# Mutating a minibinder against a CHY-type domain-containing protein

The target was a CHY-type domain-containing protein.

Target sequence: MTSPELPAGERPAADRPAAGRPSVTVFGATVDDQTRCVHYRGPLDVVAIRFYCCGEFYPCFRCHADAADHALSVWPRELFDAHALLCGVCRSTLSIAEYQSSDACPSCGTAFNPGCSLHYPLYFGD

Starting binder: SEKRILKEAVRLFKKLSLSQQKRMIEYVERMAKIAKRLGNYSAYDFLMVMKALFEREYARKLAQQ

The predicted pose of the binder on its target:
């Protein structure tokens, strides 16, 4: 099976990050470079989510809902290897499976807000 | 907690007929739109999670027809 490509939300190829890390644009009402937004400003609110319906990264469900001109759809379980999460601290991506299995970034170790698991049904299927 | 409330709501929702389930989803969506219009964003988020869970159960029940 071929490796999945990122959907259309990936930003211009000419902006090359160091050592193979892609540049990621986060949409929505962000308030800092660590992906906090007007809705979630706590020290652990450092995760952005790539939405299955459009492929764009947003800090939260509400940022997406405020901007979207399309119906919401969620990541099917068979695609949980997709790197649909962005750590706002180190800017690496992580898979849905990794995100759901831990409260911390697998690359840099920063803690994520554990309360976000309540909102998983807005992003991820079962 | 909110998770416990959602689990119980889904348990009760599963007992409804298909037509009752459809009406319940429509009701939750209307409540979510009202909450958003009134600026009650925590209620909006919670109701949208509930709607997502109800839609999954409805789709499962519909597929069993």

Every structure and every effect on binding described here was predicted by computer rather than measured.

## Helices 1 and 3 of the binder

Step 1 changed E to S at position 2, Y to K at 44 and A to S at 52. Binding-wise, the variant was predicted to be severely impaired. Originally, E2 in helix 1 lay against target L118, while in helix 3, Y44 rested on target F61 and R62, and A52 on target P121. The variant could not be placed reliably, but a lysine beside R62 may have been repelled. The starting design remained the current lead.

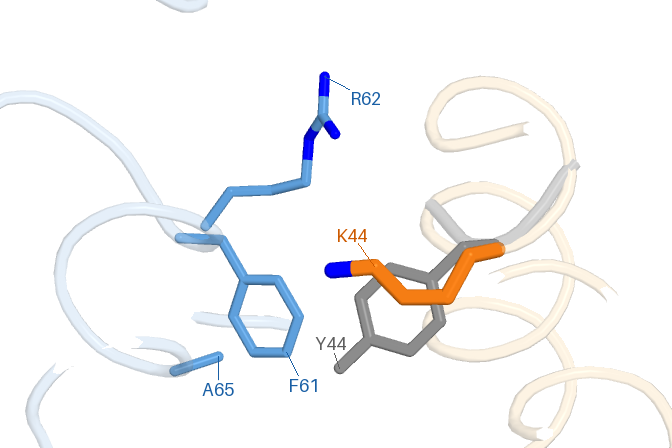
Y to K at position 44, overlaid on the earlier pose near target F61 and R62, with the old side chain gray, the new one orange and target residues blue. In every panel, a dashed line is a polar contact in that particular model; the text goes by what most predictions agree on, which may be fewer bonds.

Step 2 changed E to M at position 2 and R to T at 56. With these applied, binding was presumably reduced, so neither was kept. Binder R56 had hydrogen-bonded to the target backbone at P121 and F124 and formed a salt bridge with target D126. Threonine is short and uncharged and probably could not replace those links, although the new pose was too uncertain to tell.

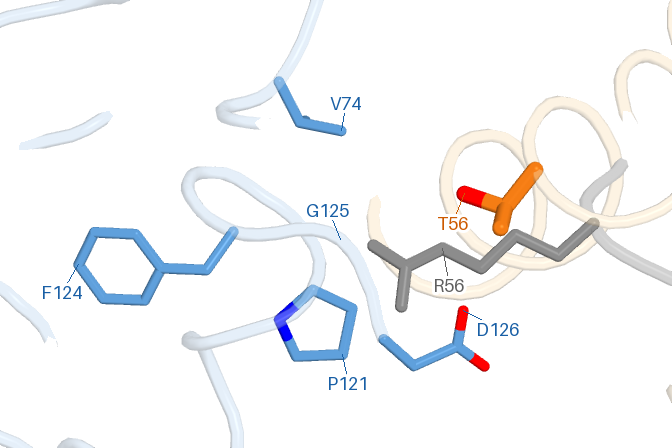
R to T at position 56, near target P121, F124 and D126.

Step 3 changed K to R at position 3 and F to L at 46. With both in place, predicted binding rose, making this the current lead. Like the lysine, R3 hydrogen-bonded to target S117 and lay against L118. Position 46, in helix 3, had no lasting target contact either way, and binder R56 lost its bond to the target's P121 backbone. The contacts did not explain the gain.

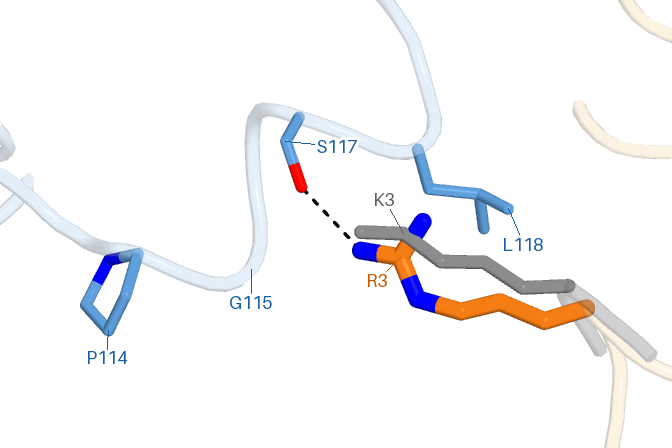
K to R at position 3, beside target S117 and L118.

## Helix 3 and the target's loops

Step 4 changed D to E at position 45 and R to M at 56. The computed result was a gain over the current lead, and both mutations were carried forward. D45 had hydrogen-bonded to target Y40 and paired with R62. The longer E45 gave up that salt bridge, leaned on Y40 and hydrogen-bonded to both Y40 and target H119. M56 left the arginine's polar partners for the target's loop residues L72 and V74, a natural setting for a flexible, nonpolar side chain.

The binder also shifted. Its Y44 gained a hydrogen bond to target R62, and its V49 reached target F61 and L118, while the binder lost the links from E2 to L118, R3 to S117 and K36 to D66. Neither mutation could be credited alone.

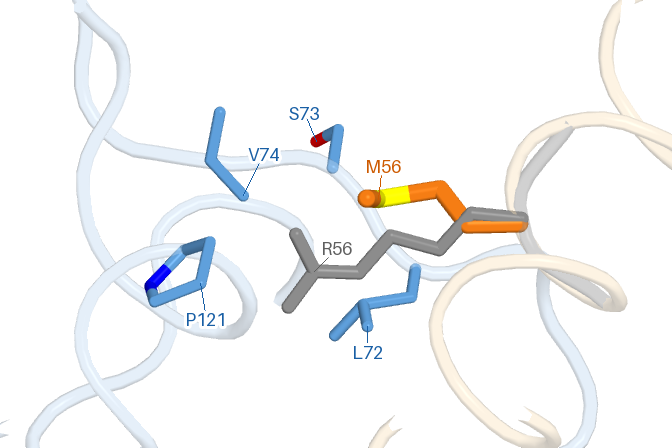
R to M at position 56, with the old binder overlaid on the new pose near target L72 and V74.

Step 5 changed Y to D at position 44 and L to V at 53. In the model, binding was impaired, and the current lead stood. D44 replaced tyrosine's hydrogen bond to target R62 with a salt bridge, and binder E45 formed another. However, V53 touched only target L122, where leucine had also covered P121, and binder L6 lost target L118. The added charge pairs apparently did not make up for lost nonpolar contact.

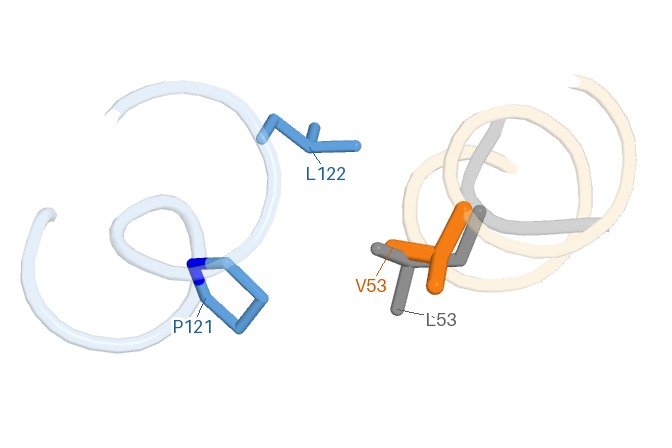
L to V at position 53, beside target P121 and L122.

Step 6 changed L to K at position 6, E to M at 45 and M to V at 56. Binding was presumably much reduced, and the variant was dropped. No dependable pose emerged. Lysine put a charge where helix 1 had met target L118, methionine lacked E45's carboxylate for bonding to target Y40 and H119, and valine was perhaps too short to reach target L72 and V74.

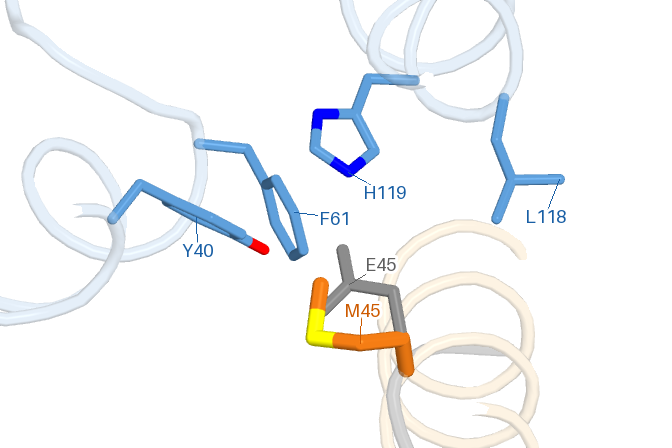
E to M at position 45, overlaid on the earlier pose near target Y40 and H119.

Step 7 changed E to D at position 45, L to R at 53 and M to L at 56. Predicted binding fell sharply, leaving the current lead unchanged. The binder's placement was uncertain, but R53 brought a charge to the nonpolar target pair P121 and L122, and L56 shortened the side chain facing target L72 and V74. Aspartate had served at 45 in the starting pose, so any penalty from it probably depended on its surroundings.

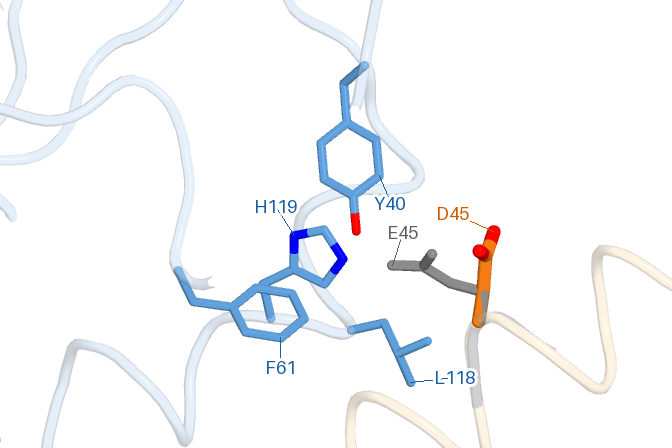
E to D at position 45, overlaid on the earlier pose near target Y40 and H119.

Step 8 changed E to R at position 45 and L to I at 53. The modelled result was a large loss relative to the current lead, which stayed. With no trustworthy pose, the cause could only be inferred. Arginine reversed the charge beside target Y40 and H119, and isoleucine, branching near the backbone like valine, may have fitted target P121 poorly.

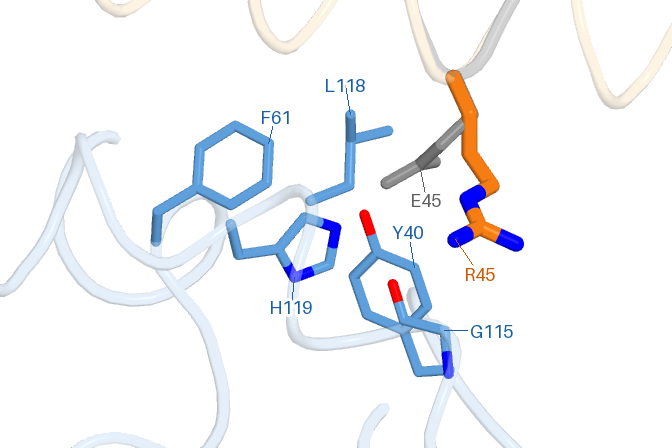
E to R at position 45, overlaid on the earlier pose near target Y40 and H119.

## The target's nonpolar surface and its polar neighbours

Step 9 changed E to I at position 2, L to A at 6 and M to F at 56. Binding-wise, the variant was predicted to be badly impaired, and it was set aside. E2 had only grazed target L118, whereas L6 had rested on it, a contact alanine would probably lose. A rigid ring might also suit target L72 and V74 less well than methionine, but the pose was unresolved.

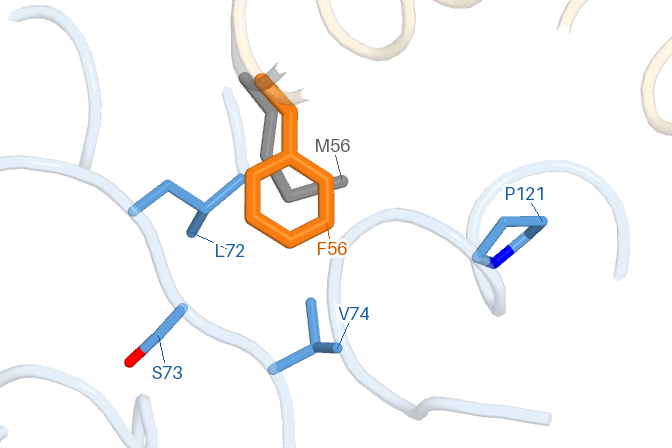
M to F at position 56, near target L72 and V74.

Step 10 changed E to I at position 45, M to Q at 48 and A to E at 52. With these applied, binding was presumably far weaker, and none was retained. The model settled on no clear arrangement. M48 had only brushed target F61 and R62, so likelier causes were losing E45's hydrogen bonds and putting a charge where A52 had nestled against target F61 and L122.

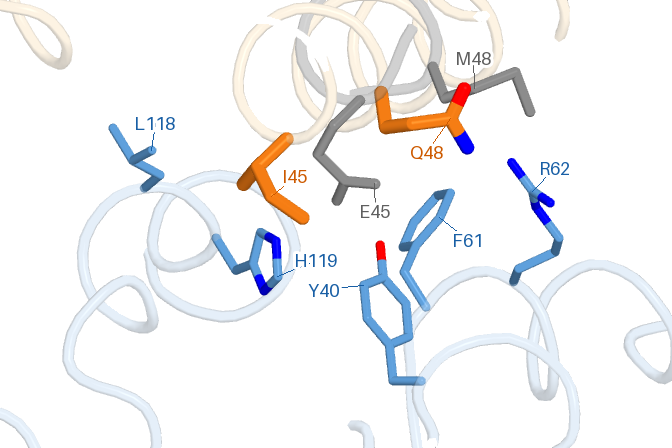
E to I at position 45 and M to Q at 48, near target Y40, F61, R62 and H119.

Step 11 changed E to L at position 45 and L to F at 53. Expected binding fell steeply, and the current lead held. The pose was again uncertain. Leucine's side chain could not hydrogen-bond to target Y40 or H119, and phenylalanine may have crowded target P121 and L122.

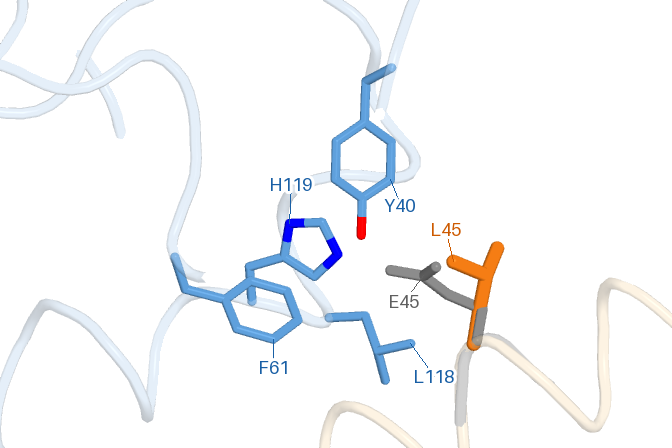
E to L at position 45, overlaid on the earlier pose near target Y40 and H119.

Step 12 changed Y to H at position 44, E to D at 45 and M to G at 56. The prediction was a heavy loss against the current lead, so the variant was discarded. It had no reliable placement. The first two mutations shortened side chains that had bonded to target R62, Y40 and H119, while glycine offered target L72 and V74 no side chain and tends to destabilize helices.

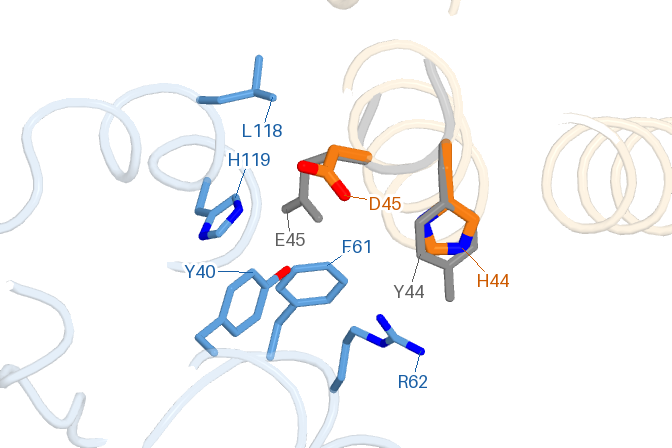
Y to H at position 44 and E to D at 45, overlaid on the earlier pose near target Y40, R62 and H119.

Step 13 changed E to A at position 2, V to I at 49 and A to V at 52. Computed binding was impaired, and the mutations were not kept. Position 2 still only skimmed target L118. I49 added target H119 to valine's partners F61, L118 and L122, and V52 stayed against F61 and L122. No lost contact explained the result, so perhaps the extra bulk fitted poorly.

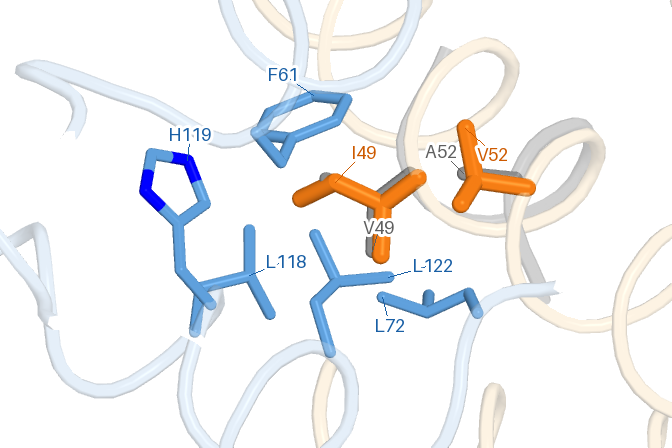
V to I at position 49 and A to V at 52, near target F61, H119 and L122.

## The rim of the interface and beyond

Step 14 changed Y to D at position 41 and R to K at 60. With these applied, binding was presumably enhanced, and the variant became the current lead. Neither helix 3 position held a stable target contact just before or after the change. Binder Y44 now also lay against target R62, so the benefit may have been indirect.

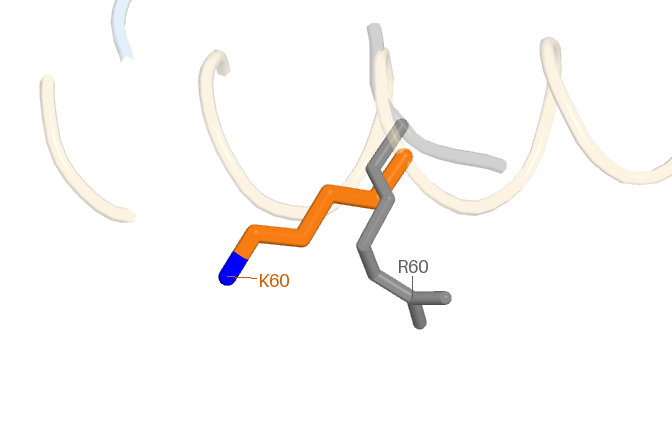
R to K at position 60, with no target residue close enough to draw.

Step 15 changed R to K at position 3, L to I at 12 and Y to I at 27. Predicted binding rose, and all three entered the current lead. R3 had rested on target S117 and L118, and K3 did likewise while restoring the hydrogen bond to S117. Binder V49 lost target L118. Positions 12 and 27, in helices 1 and 2, made no persistent target contact. The restored bond plausibly helped, but its share was not isolated.

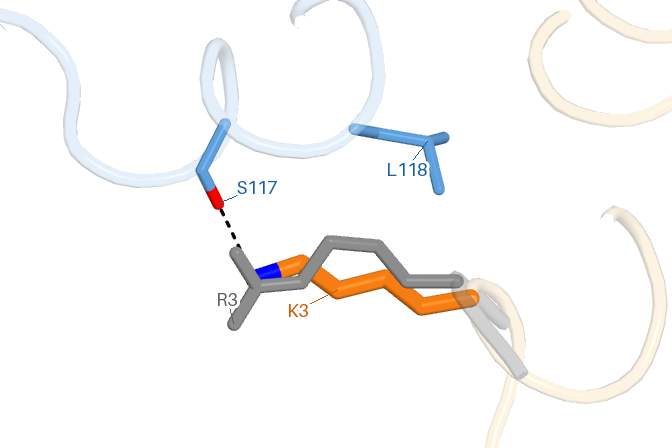
R to K at position 3, beside target S117 and L118.

## Around target F61, L118 and L122

Step 16 changed A to D at position 52 and L to H at 53. The computed result was a large loss, and the current lead was retained. Both positions kept their nonpolar neighbours, while D52 added a salt bridge to target R62 and H53 a hydrogen bond to the target's L118 backbone. However, binder Y44 lost R62, and K3 lost its bond to S117. Pressing polar groups against target F61, P121 and L122 probably cost more than the new bonds repaid.

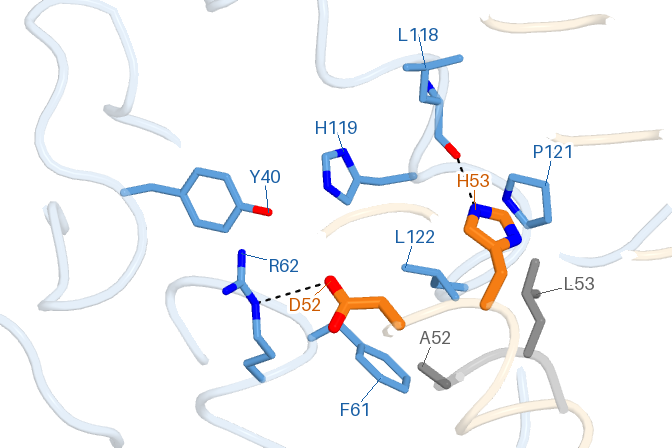
A to D at position 52 and L to H at 53, near target F61, R62, L118, P121 and L122.

Step 17 changed K to T at position 3 and V to L at 49. Binding-wise, this variant was predicted to be greatly impaired, and it was dropped. The short T3 lost target S117 and scarcely reached L118, which binder E2 now contacted. L49 touched target L118 and H119 as well as valine's partner F61. As in step 13, a larger residue at 49 made more contacts without an evident benefit.

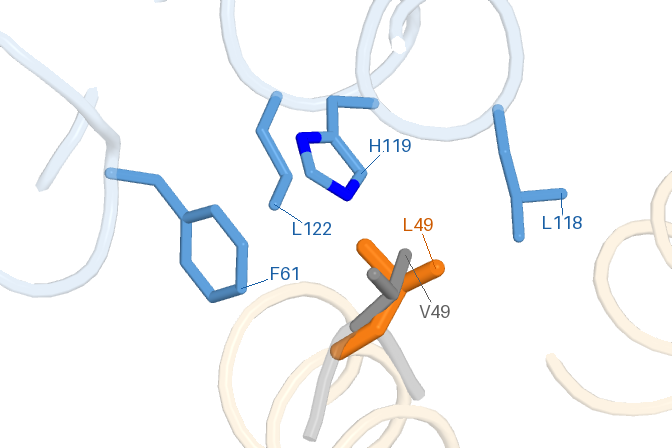
V to L at position 49, near target F61, L118 and H119.

## What the target wants from a binder

The best design came from step 15, with a confidently modelled interface and predicted binding far better than at the start.

Final binder: SEKRILKEAVRIFKKLSLSQQKRMIEIVERMAKIAKRLGNDSAYELLMVMKALFEMEYAKKLAQQ

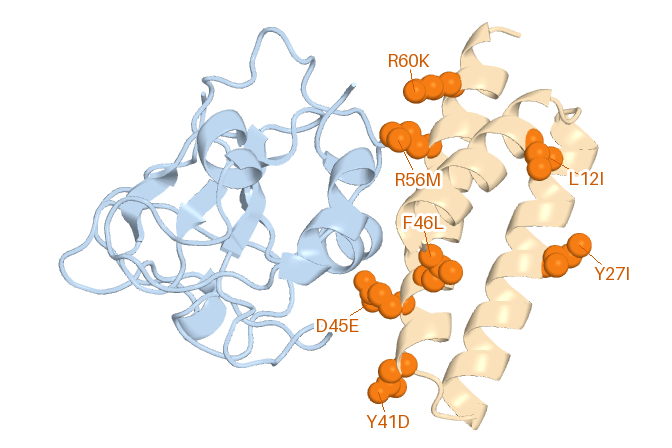
The final complex, with the target pale blue, the binder pale orange and side chains that differ from the start as orange spheres.

The predictions favored a nonpolar strip on helix 3: compact V49 against target F61, small A52 against F61 and L122, L53 over P121 and L122, and flexible M56 reaching L72 and V74. Beside it, they favored glutamate at 45, hydrogen-bonding to target Y40 and H119, and tyrosine at 44 against target R62. Helix 1 contributed L6 on target L118 and a long basic side chain at 3, with lysine bonding to target S117 in the best design.

The predictions disfavored variants with polar or charged residues at 52 and 53, extra bulk at 49 and 52, short side chains at 3 and 6, or replacements for Y44, L53 and, once installed, E45 and M56. Additional salt bridges did not guarantee better predicted binding. Because mutations always came in groups, these preferences remain inferences about the individual positions.